Biochemist: The target is a bacterial endonuclease, and the binder is a 63-residue minibinder.

Target sequence: MYIVYLLSCSDGSLYAGLTTDPDRRLREHNAGGPKGARYTRARRPVELVWQSEPLPDRSTAAALEWRLKQMTRRQKLHWIQQHGEQQAIRGS

Starting binder: QEEEFEKEFEALMAKFAKLGLFKEAKKRRRPFEKLRKGGASASAFVMLLDSLQDIVNEEEEAQ

Predicted complex (target, then binder):
């Protein structure tokens, strides 16, 4: 299932994306090859700083990704503050 | 410059159609037109186009 995520880039900016596999996607961003993105390739290394719970469908994930992509850096930081603690903690 | 972004956008929209992503393609056309009509920077276009390429790549991985 799709998740939406935020990366912290080397220049301090935040990049929003969507993926079915955040670990794979993070590796692709940092690898510098054609599977990354132009934005993050120039701003490596990048670090995953937030991800959503699995979303019910691609359309929901695409809408959230687009919403985050429209945010300023400050707005993305507020988003992480309000939503990120649940995503960063593995239950056990 | 804008002509190149338009060609890239349309190529990605064709890939969306081949992957059956018709609703997602429709949702992305209006934002692209806003950038084009508003005289947006090259970095704004690249951010949008990178987002579209991500969607294509993720769908191809899911196959």
């Amino acid at each position: 299932m799709y998740i939406v995520y935020l990366l912290s880039c080397s220049d301090g900016s935040l990049y929003a994306g969507l993926t079915t596999d955040p670990d794979r996607r993070l590796r692709e961003h940092n690898a510098g090859g054609p599977k990354g993105a132009r934005y993050t390739r120039a701003r490596r290394p990048v670090e995953l700083v937030w991800q959503s719970e699995p979303l019910p469908d691609r359309s929901t994930a695409a809408a959230l990704e687009w919403r985050l992509k429209q945010m300023t850096r400050r707005q993305k930081l507020h988003w992480i503050q309000q939503h990120g603690e649940q995503q960063a903690i593995r239950g056990s | 410059q804008e002509e190149e972004f338009e060609k890239e956008f349309e190529a990605l929209m064709a890939k969306f159609a081949k992957l059956g992503l018709f609703k997602e393609a429709k949702k992305r056309r209006r934002p692209f037109e806003k950038l084009r009509k508003g005289g947006a920077s090259a970095s704004a276009f690249v951010m949008l186009l990178d987002s579209l390429q991500d969607i294509v790549n993720e769908e191809e991985e899911a196959q």

What does the site look like?

Structural biologist: It spans strand residues such as Y15 and L18, nearby loops, and helices bearing R24, R25, R58, E65, W66 and K69. The binder meets it mainly with helices 2 and 3. All structures and outcomes here are computed rather than measured.

Biochemist: Binder D50 packs against target A37 and R38, forms a salt bridge with R38, and hydrogen-bonds to the backbone of R38 and Y39. Is D50->M likely to gain or lose affinity?

Structural biologist: Likely to lose a great deal. The variant cannot be placed reliably. Methionine probably cannot replace the carboxylate's charge pairing and hydrogen bonds.

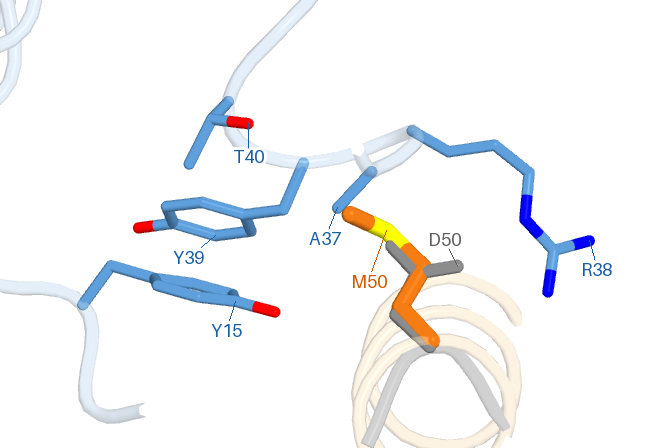
D50->M laid onto the earlier pose near target Y15, R38 and Y39, with the old side chain gray, the new one orange and target residues blue. In every panel, a dashed line is a polar contact in that particular model; the discussion ignores those that don't recur across predictions.

Biochemist: Binder I55 rests on target L18. What does I55->M do to affinity?

Structural biologist: Nothing meaningful is predicted, so the starting design remains the running best. Methionine grazes target L18, A62 and E65, perhaps trading one modest contact for several faint ones.

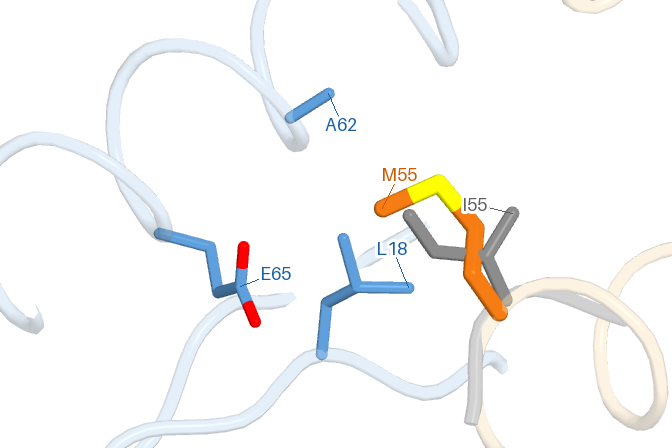
I55->M beside target L18, A62 and E65.

Biochemist: Binder N57 just reaches target K35. Is N57->Q worth synthesizing for tighter binding?

Structural biologist: Probably not; predicted binding looks unchanged. The longer glutamine lies against K35 and hydrogen-bonds to its backbone, but binder D50 loses its bond to the target R38 backbone, which may cancel the gain.

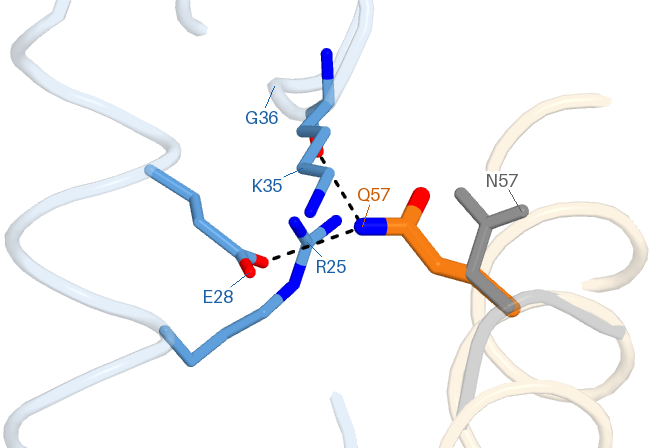
N57->Q near target K35 and G36.

Biochemist: Binder E58 lies against target Y2, L18 and T19, hydrogen-bonds to T19 and T20, and pairs with R24, close to the like-charged E28. Briefly: E58->L and binding?

Structural biologist: No real effect is predicted. Leucine keeps that packing and adds target R58. Extra nonpolar contact and relief from repulsion may offset the lost polar bonds.

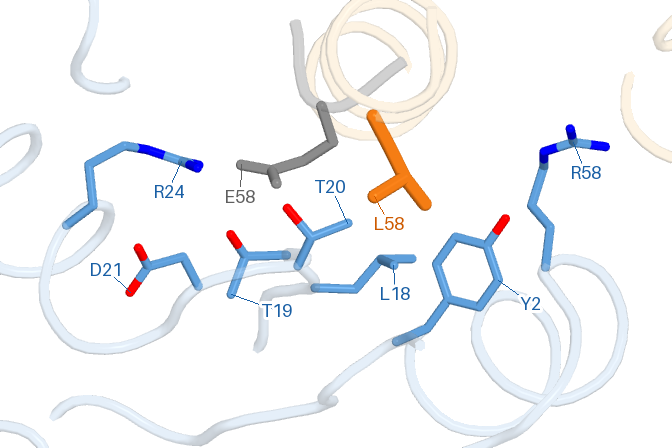
E58->L among target Y2, L18, T19, R24 and R58.

Biochemist: Binder V46 leans on target R38, which binder L49 only brushes, and E58 has the network just described. Characterise the effect of V46->R/L49->K/E58->S.

Structural biologist: Strongly unfavourable: predicted binding suffers, with no dependable pose. Two new positive charges may repel R38, and serine is probably too short for that network, but their effects cannot be separated.

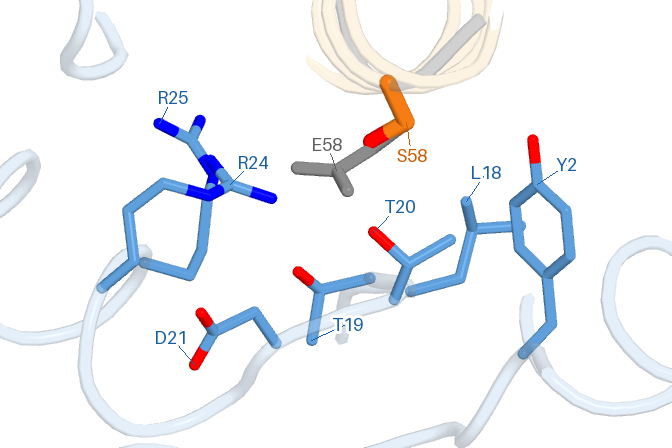
E58->S laid onto the earlier pose near target T19, T20 and R24.

Biochemist: Binder R28 bonds to the target's A62 backbone, pairs with E65 and lies on W66. Binder L48 also meets W66, and I55 meets target L18. Is R28->I/L48->E/I55->A likely to gain or lose affinity?

Structural biologist: Likely to lose it, and the modelled placement is uncertain. Putting a charge against tryptophan while trimming other contacts could explain that, though no single mutation can be blamed.

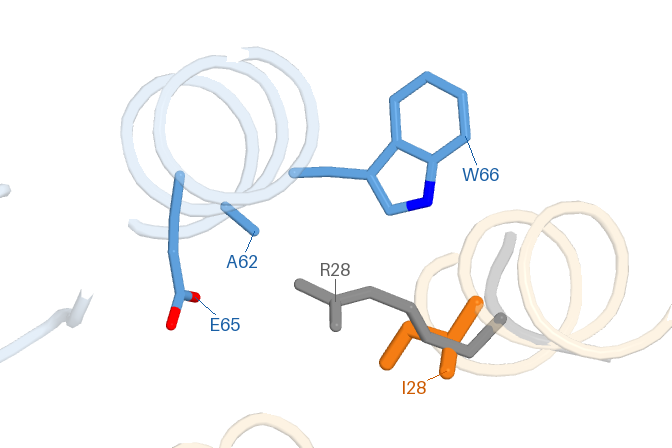
R28->I with target A62, E65 and W66.

Biochemist: Binder L49 skims target R38. What does L49->I do to affinity?

Structural biologist: Predicted affinity holds steady. Isoleucine skims R38 too, so this conservative swap at the rim seems to matter little.

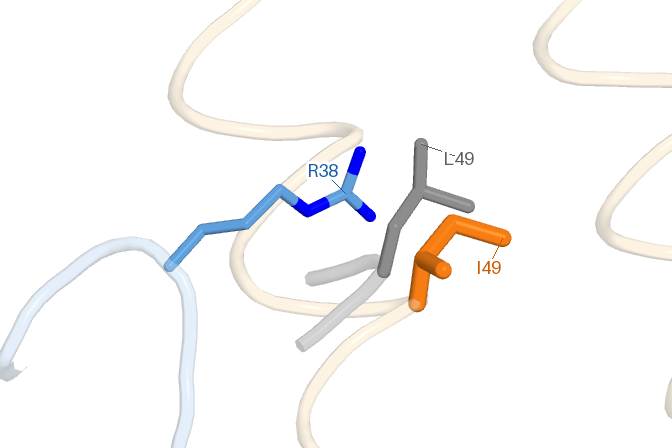
L49->I beside target R38.

Biochemist: Binder K27 hydrogen-bonds to target S59, binder M47 sits against target Y39 and K69, and binder E58 reaches target T19, T20 and R24. Is K27->L/M47->Q/E58->D worth synthesizing?

Structural biologist: No, it is predicted to bind worse, and no trustworthy pose emerges. Losing a hydrogen bond, making a packing residue polar and shortening the acid could each contribute.

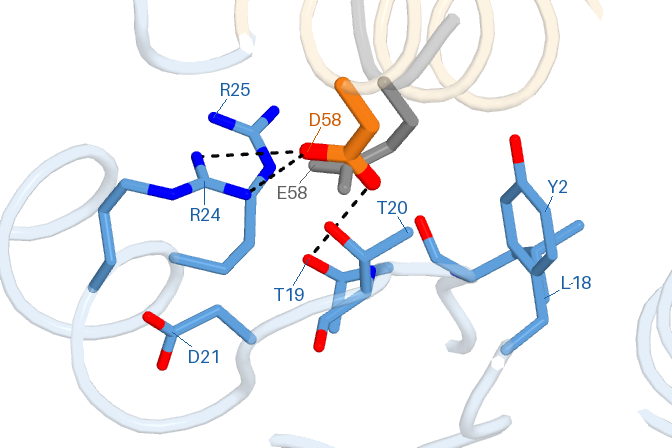
E58->D near target T19, T20 and R24.

Biochemist: Back to binder R28, which contacts target A62, E65 and W66. Briefly: R28->F and binding?

Structural biologist: No appreciable effect is expected. Phenylalanine keeps only the W66 contact. Aromatic packing may make up for the missing salt bridge and hydrogen bond.

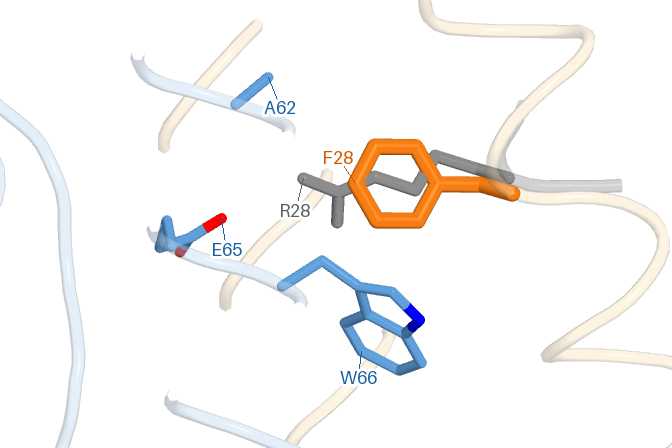
R28->F with target A62, E65 and W66.

Biochemist: Binder D54 hydrogen-bonds to target Y15 and forms a salt bridge with R25. Characterise the effect of D54->A.

Structural biologist: Neutral: predicted binding is essentially unaltered. Alanine hardly reaches R25, so those polar bonds apparently add little, perhaps because they only repay the cost of shedding water.

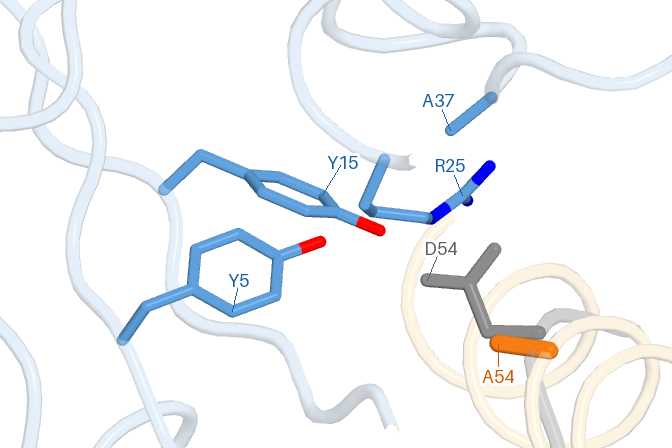
D54->A near target Y15 and R25.

Biochemist: Binder V46 and, faintly, L49 touch target R38, while binder E58 pairs with target R24. Is V46->E/L49->W/E58->Q likely to gain or lose affinity?

Structural biologist: Likely to lose it. The computed pose is too uncertain to show contacts. Tryptophan's bulk, the loss of valine's packing or the missing charge at 58 might be responsible.

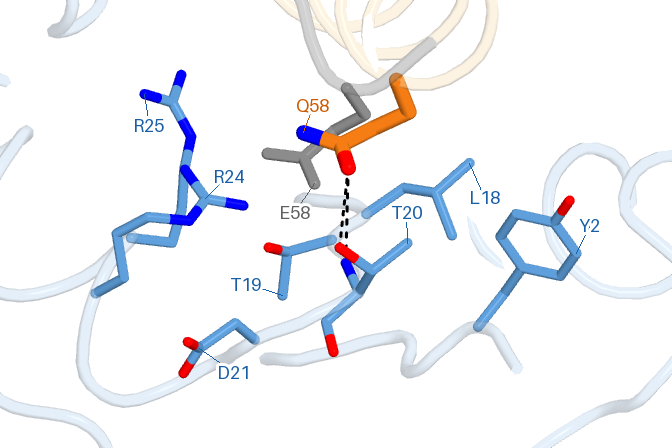
E58->Q near target T19, T20 and R24.

Biochemist: Binder E24 and E59 both form salt bridges with target R58, and E59 hydrogen-bonds to target Y2. Binder L49 grazes target R38. What does E24->S/L49->D/E59->D do to affinity?

Structural biologist: It lowers predicted affinity sharply, leaving no reliable pose. Removing one acid from R58 and shortening the other is a plausible cause, though L49->D may share the blame.

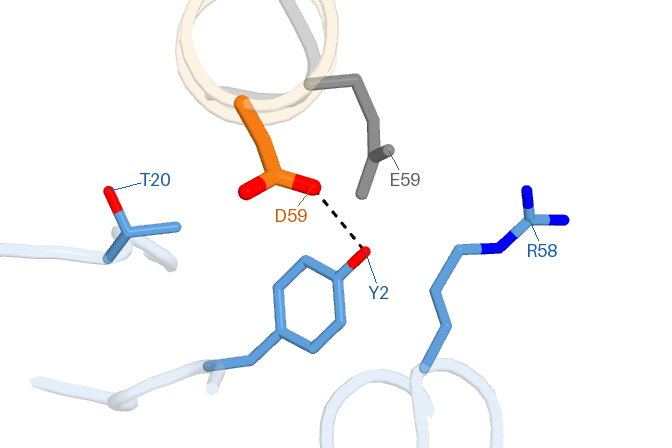
E59->D with target Y2, T20 and R58.

Biochemist: Binder P31, in helix 2, rests on target W66. Is P31->I worth synthesizing for tighter binding?

Structural biologist: Yes, likely worth it: predicted binding improves, and this becomes the running best. Isoleucine stays on W66, and binder M47 and S51 now reach that ring too, although binder R28 leaves it and some contacts with target R38 go. Replacing proline may steady the helix and improve the fit around the tryptophan.

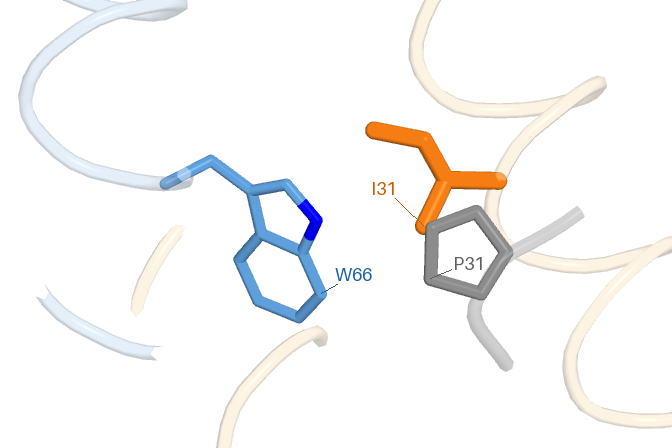
P31->I beside target W66.

Biochemist: In that design, binder E58 still contacts target Y2, L18, T19, T20 and R24. Briefly: E58->M and binding?

Structural biologist: It impairs predicted binding, so glutamate stays. Methionine keeps the packing but loses the polar bonds, and binder R28 loses its salt bridge to target E65. Unlike leucine earlier, it adds no contact with target R58, which may explain the difference, though the backgrounds also differ.

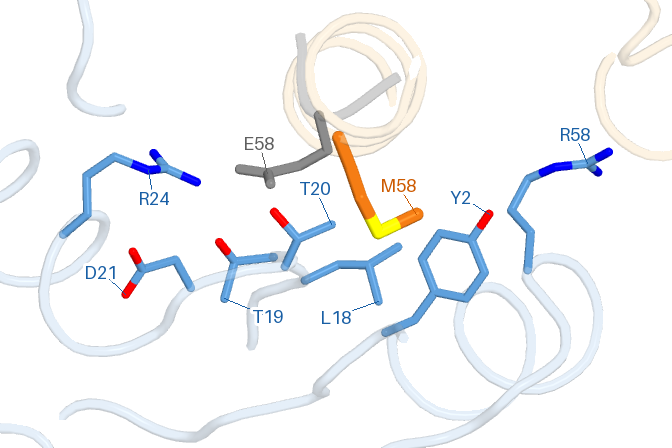
E58->M among target Y2, L18, T19, R24 and R58.

Biochemist: Binder E61 now lies against target R24, near the target's acidic E28. Characterise the effect of E61->L.

Structural biologist: Strongly favourable: predicted binding improves greatly, and the mutation joins P31->I in the running best. Leucine keeps the R24 contact, presumably without the repulsion from E28. Binder D50 also gains bonds to target Y15 and K69, while binder D54 lets go of Y15, so some benefit may be indirect.

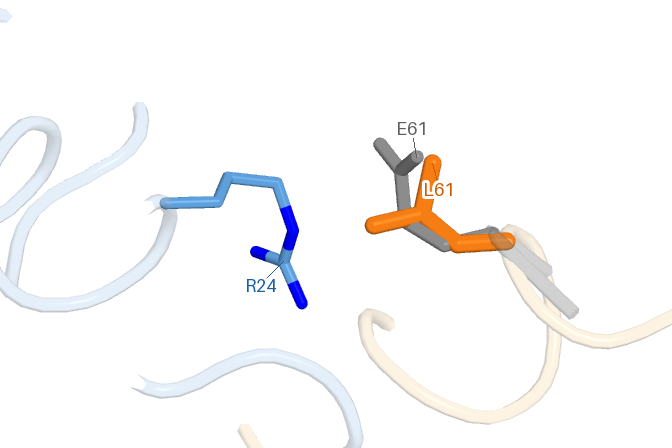
E61->L beside target R24.

Biochemist: Binder K27 bonds to target S59, and binder R28 to target A62 and E65. The binder's own A62 has no steady contact. Is K27->F/R28->Y/A62->L likely to gain or lose affinity?

Structural biologist: Likely to gain it by the predictions, so all three are kept. F27 packs against target A62, A63 and W66, Y28 meets target A62, and L62 brushes target T20. Binder E24 also engages target R58 and S59, while binder S51 and E58 lose some packing. Aromatic rings may suit this alanine-rich helix face, but no variant isolates these mutations.

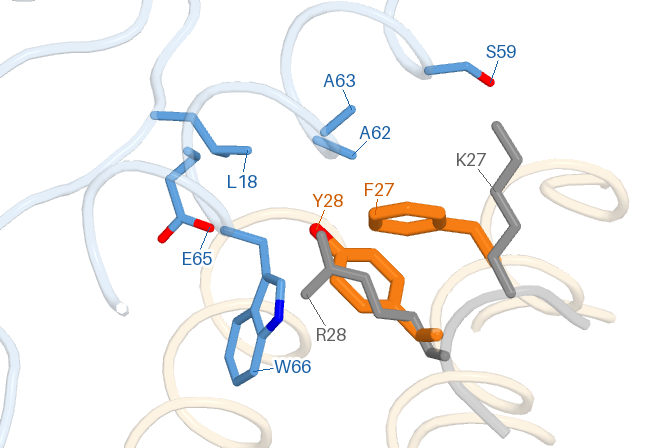
K27->F/R28->Y near target S59, A62, A63 and W66.

Biochemist: Which design is best overall?

Structural biologist: The one carrying K27->F/R28->Y/P31->I/E61->L/A62->L, predicted to bind far better than the start, with a confidently modelled interface.

Final binder: QEEEFEKEFEALMAKFAKLGLFKEAKFYRRIFEKLRKGGASASAFVMLLDSLQDIVNEEELLQ

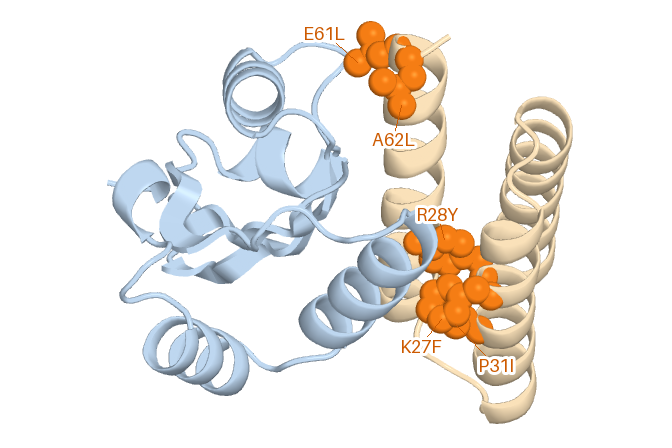
The whole final complex, with the target pale blue, the binder pale orange and side chains that differ from the start as orange spheres.

Biochemist: What does this target want from a binder?

Structural biologist: The predictions favor nonpolar cover over target A62, A63 and W66, supplied by binder F27, Y28, I31, M47 and L48. They also favor leucine over an acid at binder 61, near target R24 and E28.

Elsewhere they favor keeping acids: binder D50 by target Y15 and K69, and probably binder E24 and E59 around target R58. Glutamate suits binder 58, although leucine is tolerated in the starting design. The single mutations at binder 49, 54, 55 and 57 make little difference.

They argue against methionine at binder 50 or 58. More tentatively, since the evidence comes from combined mutations, they discourage charges at binder 46, 48 and 49, and shorter side chains at 24, 58 and 59.